Side-chain changes in a minibinder against a plasmid stabilisation protein

The target, a Pasteurellaceae plasmid stabilisation system protein or one domain of it: MPKSWELSLTARSNVIEILQSVEDYTGHWLSAVSLWEQLQNKLDLIAFMPTIGRRREDGTLETFCRNYRIVYEIHLEKVYIITIIHSRRLYPRPS

The starting minibinder, 92 residues long: MPRPLTEEERRGFRSLVARMGAAAGTPEDMRAVREIAYRLLDRVFGEGGADPETLRRRLEEVRRSARTEAERIAARIVARFAERLIEEEEAQ

Modelled complex:
Amino acid sequence: MPKSWELSLTARSNVIEILQSVEDYTGHWLSAVSLWEQLQNKLDLIAFMPTIGRRREDGTLETFCRNYRIVYEIHLEKVYIITIIHSRRLYPRPS
Amino acid sequence: MPRPLTEEERRGFRSLVARMGAAAGTPEDMRAVREIAYRLLDRVFGEGGADPETLRRRLEEVRRSARTEAERIAARIVARFAERLIEEEEAQ
């Protein structure tokens, strides 16, 4: 059975903030829609072939879409998306 | 603003659905939010648009009627869209 993906609460906030920032910066709603379509296509690929990501030291997996790092875990029925952040931001973030 | 939505406004609504629909968290729930949001858009704006008083009344009805998380997210999308249109008209 093909896996699906699910965004953590953090990842949902990440996506909303990213798309809002892109629309604000470019002045173009289409740029934000296009980015979200690309992210969703990548998330679909991750769900279909979860091993495309590189394993991190903490045991989670990561891959990239454009300049965004996607950190995820493989669960029994789904791929759980932990965070989506710009690749130049520190992860895990300092406290 | 008793007029039909422009193509640009419809594209703006699509952007809000995409962006705010991420709160649903899964592809299936996001699809449900999108479907509900377009039905609510039609209910709130009708065939030819609506004046601000009619819009406010319909938005309140939509908000009051929302029972599921998907319905609440969709209602929020339509409300935010209407607020943006009113603000843009008044900024001229």
């Amino acid at each position: 059975m093909p896996k699906s993906w699910e965004l953590s609460l953090t990842a949902r906030s990440n996506v909303i903030e990213i798309l809002q920032s892109v629309e604000d910066y470019t002045g173009h709603w289409l740029s934000a829609v296009s980015l979200w379509e690309q992210l969703q296509n990548k998330l679909d690929l991750i769900a279909f072939m979860p091993t495309i990501g590189r394993r991190r030291e903490d045991g989670t997996l990561e891959t990239f879409c454009r300049n965004y790092r996607i950190v995820y875990e493989i669960h029994l029925e789904k791929v759980y998306i932990i965070t989506i952040i710009h690749s130049r931001r520190l992860y895990p973030r300092p406290s | 603003m008793p007029r039909p939505l422009t193509e640009e406004e419809r594209r703006g609504f699509r952007s809000l659905v995409a962006r705010m629909g991420a709160a649903a968290g899964t592809p299936e729930d996001m699809r449900a939010v999108r479907e509900i949001a377009y039905r609510l858009l039609d209910r709130v704006f009708g065939e030819g648009g609506a004046d601000p008083e009619t819009l406010r009344r319909r938005l309140e009805e939509v908000r009051r009627s929302a029972r599921t998380e998907a319905e609440r997210i969709a209602a929020r999308i339509v409300a935010r869209f209407a607020e943006r249109l009113i603000e843009e008209e008044e900024a001229q």

The site combined a helical face of the target, including R12, V15, L19, E23, W29 and W36, with a strand running from W5 to L7. The binder's first helix lay against the helical face, while the following loop and the start of its second helix met the strand. All structures and effects on binding here are computed estimates, presumably reasonable but never measured.

1. The first candidate changed the binder's first helix, R to H at position 11 and A to G at position 22. R11 had grazed target W29, and A22 had rested against target V15. The predicted effect on binding, judged against the starting design, was a large reduction. No reliable bound arrangement emerged, and this pair alone could not show which change was responsible.

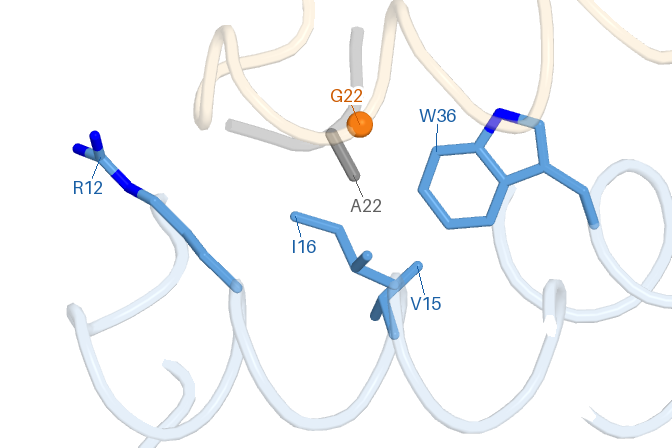
A to G at position 22, with the old side chain in gray, the new residue in orange and target R12, V15, I16 and W36 in blue. Each close-up shows one of several predicted models, with close polar atoms joined by dashes; the text follows the consensus of the predictions, so the two can differ.

2. This candidate made the change of A to G at position 22 alone, removing the methyl group that touched target V15. The computed binding outlook was strongly negative. The binder could not be placed with confidence, so glycine alone was enough to do harm here. It probably cost both nonpolar contact and helix stability.

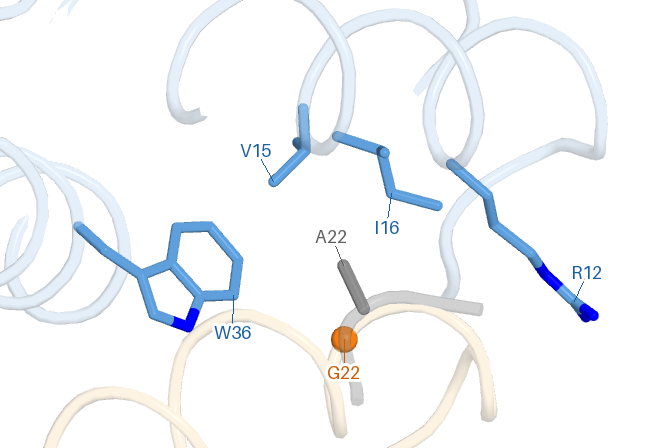
A to G at position 22, near target R12, V15, I16 and W36.

3. Next came A to E at position 18 and P to D at position 27. The backbone of A18 had hydrogen-bonded to target W36, and P27, in the second helix, had lain against target W5. This variant was predicted to be a much weaker binder than the running best, and its placement was uncertain. Either carboxylate may have been costly to bury against a tryptophan.

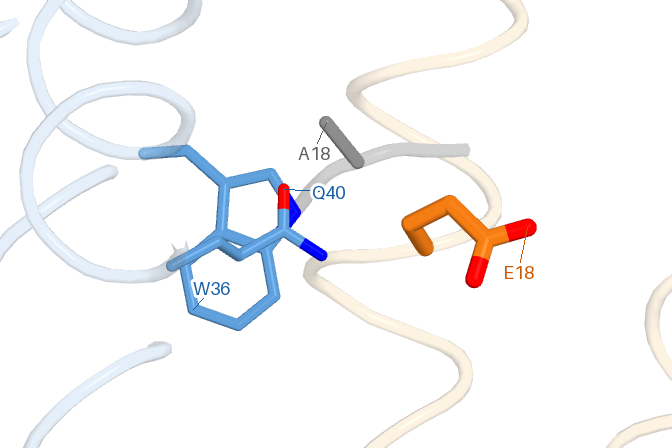
A to E at position 18, beside target W36 and Q40.

4. The changes were G to I at position 25 and M to D at position 30. Loop residue G25 had shared a backbone hydrogen bond with target L7, while M30, in the second helix, had touched target W5 and W36. The pair was expected to make the binder far looser than the running best. No dependable complex resulted. Branched isoleucine may have strained the loop, or aspartate may have suited the aromatic surface poorly.

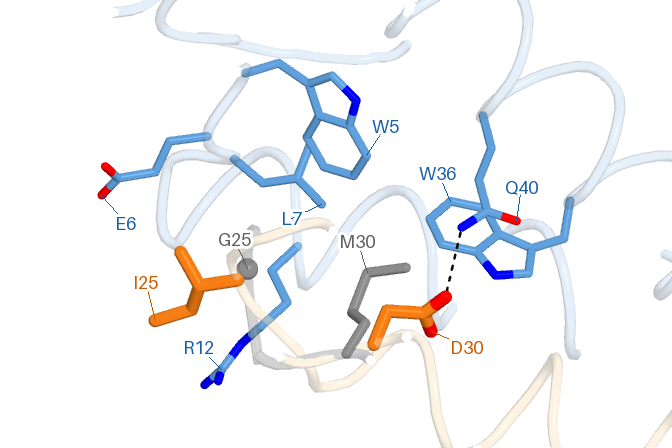
G to I at position 25 and M to D at position 30, with target W5, L7 and W36 among their neighbours.

5. Changing M to A at position 30 shortened the side chain that had reached target W5 and W36. The modelled effect on binding was a reduction, and the starting design remained the running best. The variant had no trustworthy placement. Lost contact with the tryptophans plausibly mattered in this sequence.

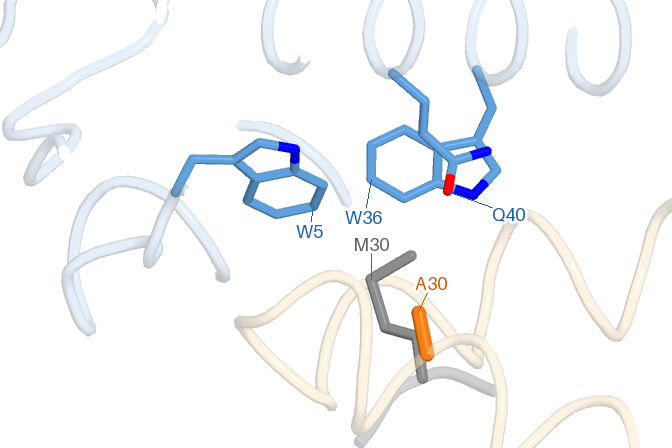
M to A at position 30, facing target W5, W36 and Q40.

6. This candidate combined A to L at position 22 with P to L at position 27, replacing residues that had touched target V15 and W5, respectively. The predicted outlook for binding was strongly negative, with no clear bound position. Leucine may have been too bulky at position 22, or the second helix may have missed proline's rigidity. Keeping both positions nonpolar was evidently not enough.

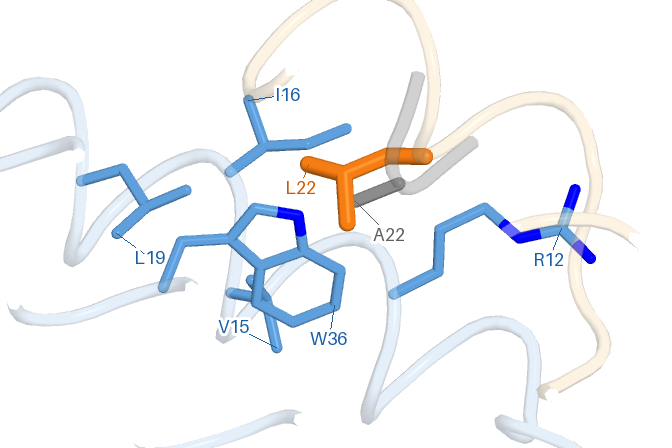
A to L at position 22, among target R12, V15, I16, L19 and W36.

7. Here R to H at position 11 accompanied R to K at position 14. In the first helix, R11 had only brushed target W29, and R14 target L30 and V33. The variant was predicted to be a stronger binder and became the running best. H11 settled against target W29, while K14 lightly touched W29 and V33. Contact between the histidine and tryptophan rings could explain the gain, although neither change was tested alone.

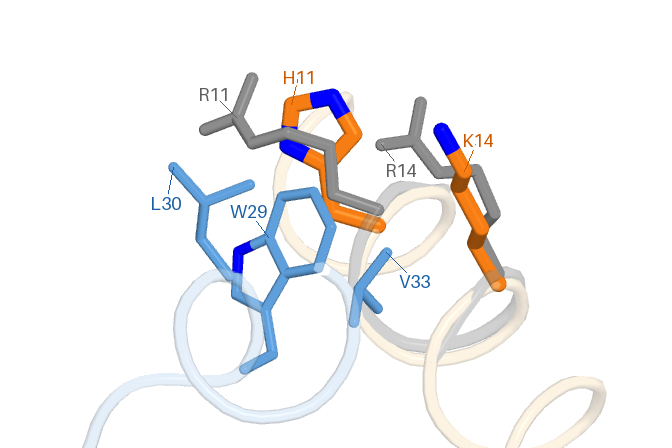
R to H at position 11 and R to K at position 14, near target W29, L30 and V33.

8. With H11 and K14 carried forward, A to G at position 22 removed the methyl group beside target V15. In the prediction, this made the binder much looser than the running best. Its placement was unreliable, suggesting that the changes earlier in the helix could not make up for the missing alanine.

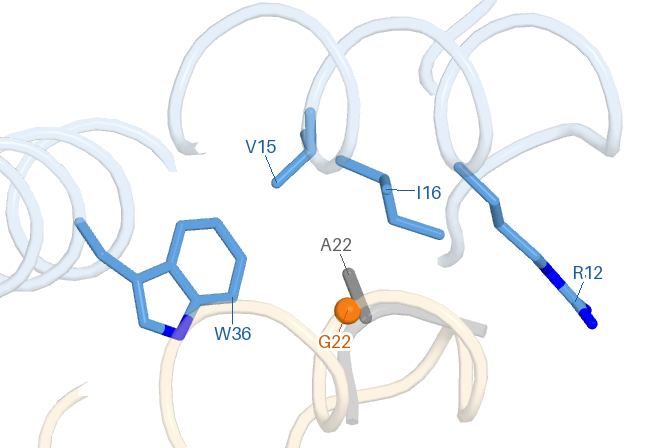
A to G at position 22, shown with target R12, V15, I16 and W36.

9. This candidate paired A to G at position 22 with V to L at position 78. A22 had touched target V15, whereas V78, in the fourth helix, had no consistent contact with the target. The computed effect on binding was a large reduction, and the complex was poorly defined. Glycine could account for that, and leucine offered no evident rescue.

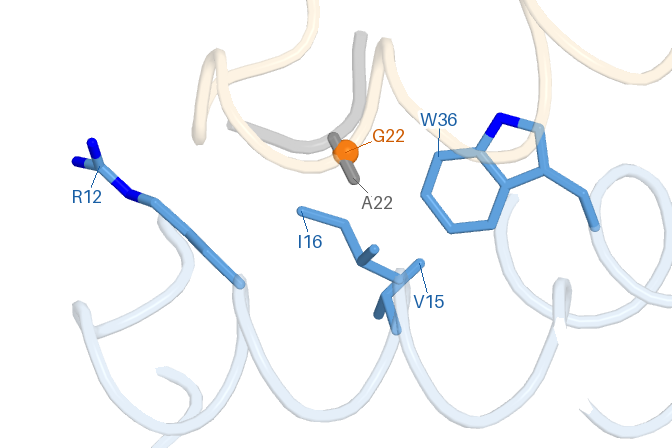
A to G at position 22, opposite target R12, V15, I16 and W36.

10. Next, P to R at position 2 joined A to G at position 22. P2 had sat in a loop without lasting target contact, and A22 against target V15. The modelled binding outlook was strongly negative. No convincing arrangement appeared, probably because of the glycine again.

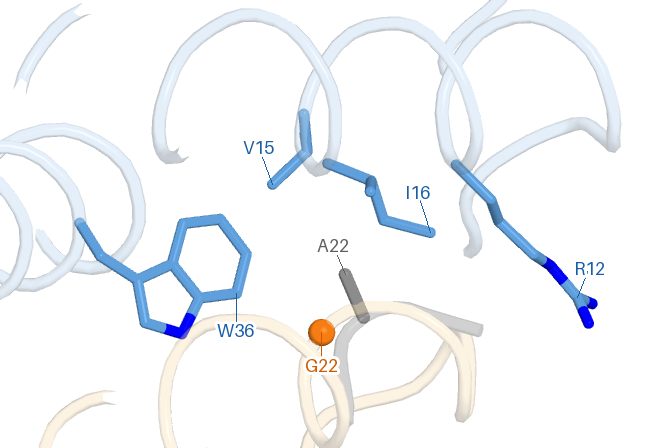
A to G at position 22, with neighbouring target residues R12, V15, I16 and W36.

11. The change was S to F at position 15, where the first helix's serine had hydrogen-bonded to target E23 and touched W29. This variant was a stronger predicted binder and became the running best. F15 lay against target L19, E23, W29 and A32. Binder R19 gained contact with target I16 but lost its salt bridge to target E23. The ring's broader coverage apparently outweighed the lost polar bonds.

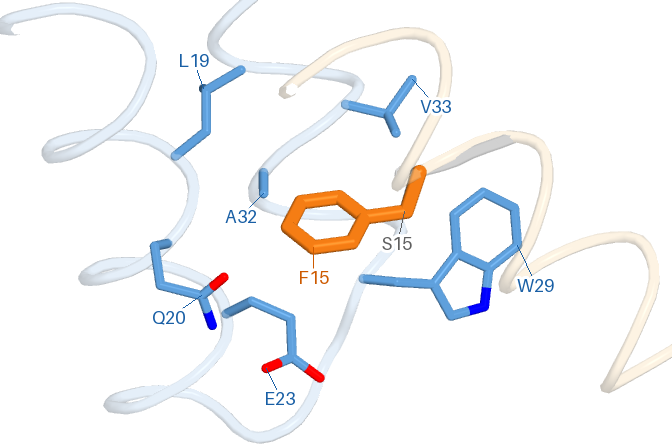
S to F at position 15, among target L19, Q20, E23, W29, A32 and V33.

12. With F15 retained, A to G at position 22 again took away the side chain touching target V15. This was expected to leave the binder far looser than the running best. The bound position was uncertain, so the added aromatic contact did not seem to make alanine dispensable.

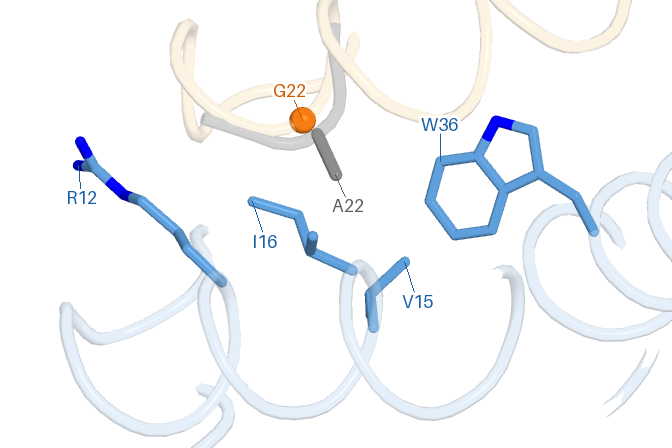
A to G at position 22, alongside target R12, V15, I16 and W36.

13. This candidate changed T to D at position 26, a loop residue that had rested on target E6. The predicted effect on binding was a reduction, and threonine was kept. D26 formed a salt bridge with target K78 in place of the contact with E6. An exposed salt bridge often contributes little, and repulsion from the acidic E6 may have outweighed it.

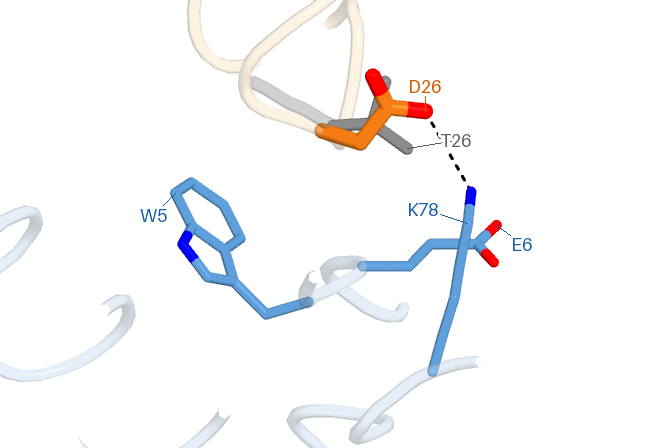
T to D at position 26, near target W5, E6 and K78.

14. Here F to S at position 15 came with M to A at position 30. F15 had covered target L19, E23, W29 and A32, and M30 had touched target W5 and W36. The computed binding outlook was positive, and both changes entered the running best. S15 recovered its hydrogen bond to target E23, while A30 only grazed target Q40. Binder H11 gained a hydrogen bond to target W29, and binder K14 and A18 met target V33. Since A30 had been unfavorable in the starting design, the combination may have let the first helix sit differently.

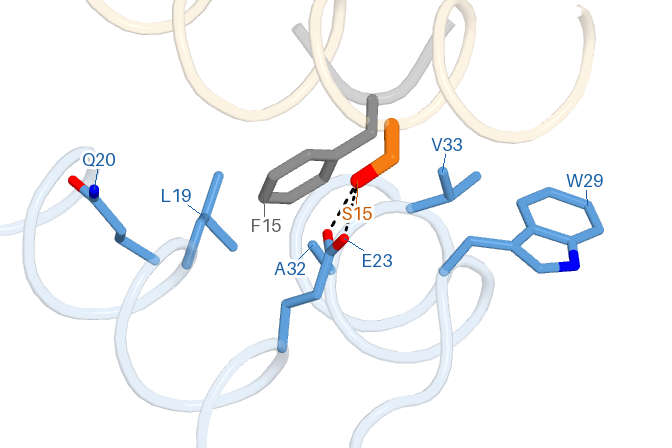
F to S at position 15, among target L19, Q20, E23, W29, A32 and V33.

15. On that background came A to G at position 22, where alanine now touched target W36 as well as V15. The variant was predicted to be a stronger binder than the running best and replaced it. G22 lightly brushed target L7, R12, V15, I16 and W36. Binder E69 gained a salt bridge to target R12, and binder T26 lost contact with target E6. The same change had been strongly unfavorable in every design carrying M30. Perhaps, with that long side chain gone, glycine allowed a closer approach, though the contacts did not establish this.

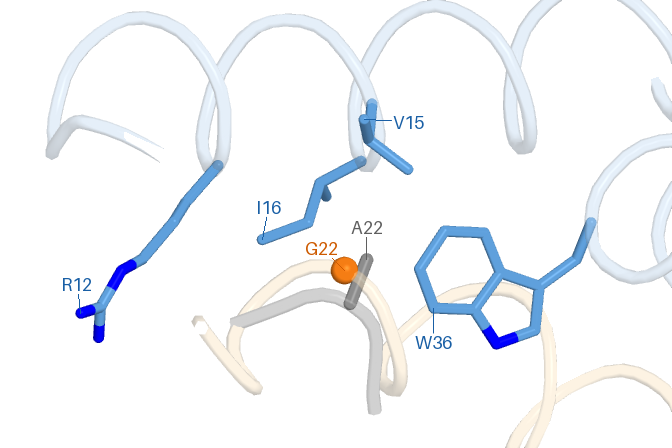
A to G at position 22, facing target R12, V15, I16 and W36.

16. The changes were A to L at position 23 and A to V at position 30. The backbone of A23, in the first helix, had hydrogen-bonded to target R12, and A30 had scarcely reached target W36 and Q40. The pair made the binder tighter in the prediction, and both were carried forward. L23 kept the backbone bond and added contact with target I16, while V30 rested on target W36. Either or both probably filled spare room against nonpolar surface.

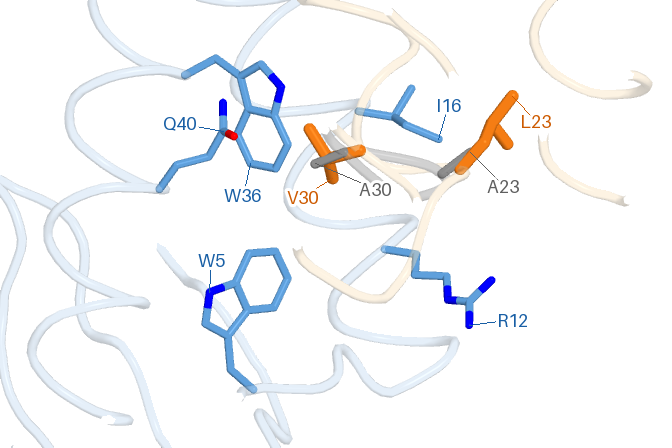
A to L at position 23 and A to V at position 30, with target W5, R12, I16, W36 and Q40.

17. This candidate combined G to S at position 25 with E to L at position 89. G25 had bonded to the backbone of target L7, and E89, in the fourth helix, had no regular target contact. The modelled effect on binding was a large reduction, with no reliable placement. The loop may need a backbone shape that glycine adopts most easily, although an effect of L89 could not be excluded.

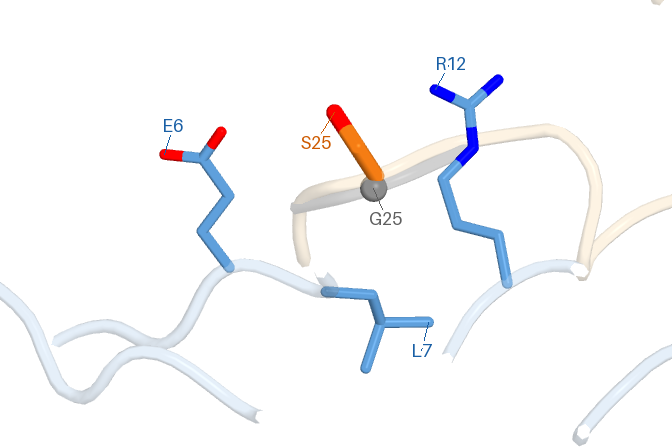
G to S at position 25, beside target E6, L7 and R12.

18. Next came K to F at position 14 and E to F at position 69. K14 had lain against target V33, while E69, in the fourth helix, by now only skimmed target R12. The predicted binding outlook was strongly negative, and the complex was uncertain. The rings may have crowded the interface, or losing a negative charge near target R12 may have mattered.

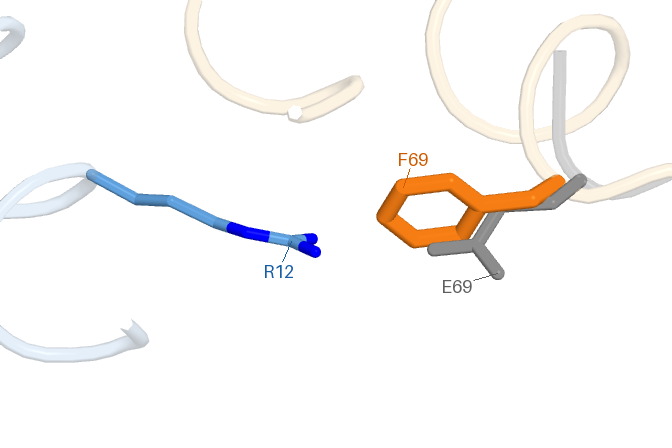
E to F at position 69 near target R12, with the variant laid onto the earlier design's pose.

19. The change was L to E at position 23, where leucine had touched target I16 and bonded through its backbone to target R12. This variant was predicted to be a much weaker binder than the running best, with no dependable placement. Although glutamate could in principle pair with R12, putting a charge against nonpolar I16 probably cost more.

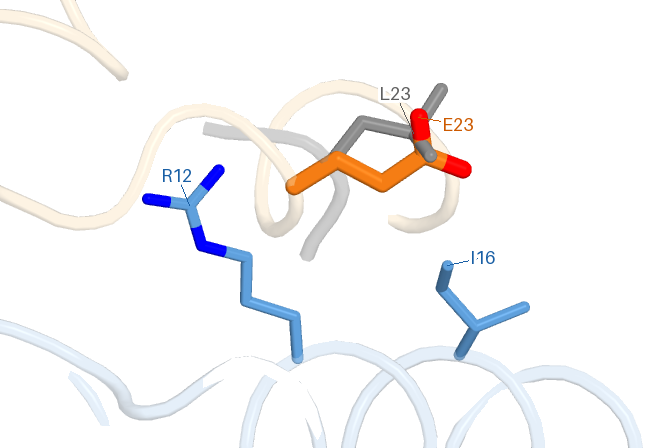
L to E at position 23 near target R12 and I16, with the variant laid onto the earlier design's pose.

The overall best was candidate 16, predicted to bind far better than the start. Its net changes were R to H at position 11, R to K at 14, A to G at 22, A to L at 23 and M to V at 30.

Its sequence: MPRPLTEEERHGFKSLVARMGGLAGTPEDVRAVREIAYRLLDRVFGEGGADPETLRRRLEEVRRSARTEAERIAARIVARFAERLIEEEEAQ

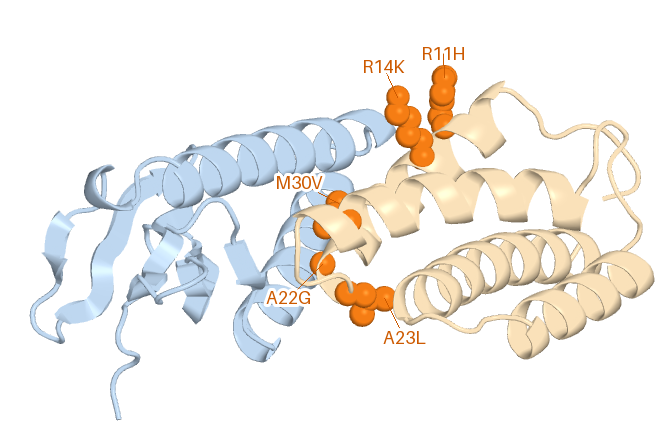
The whole final complex, with the target in pale blue, the binder in pale orange and side chains that differ from the start as orange spheres.

Against this target, the predictions favor a first helix that mixes close nonpolar contact with polar anchors. Binder H11 offers a ring and a hydrogen bond to target W29, K14 lies on target V33, and small A18 fits against target V33 and W36. Binder S15 and R19 both engage target E23, with R19 also bonding to target Q20, while nonpolar L23 covers target I16. Along the strand, the favored binder residues are glycine at 25, threonine at 26 and proline at 27, meeting target L7, E6 and W5, respectively.

Size preferences appear to be linked. The predictions favor alanine at binder position 22 while methionine occupies 30, but the best design pairs glycine at 22 with a compact valine at 30 against target W36. Phenylalanine at 15 likewise helped alongside M30, whereas the best design has serine. The predictions argue against acidic side chains at binder positions 23 and 26. With less certainty, because those changes came in pairs, they also argue against acids at 18, 27 and 30, bulky replacements at 14, 22, 27 and 69, and giving up glycine at 25.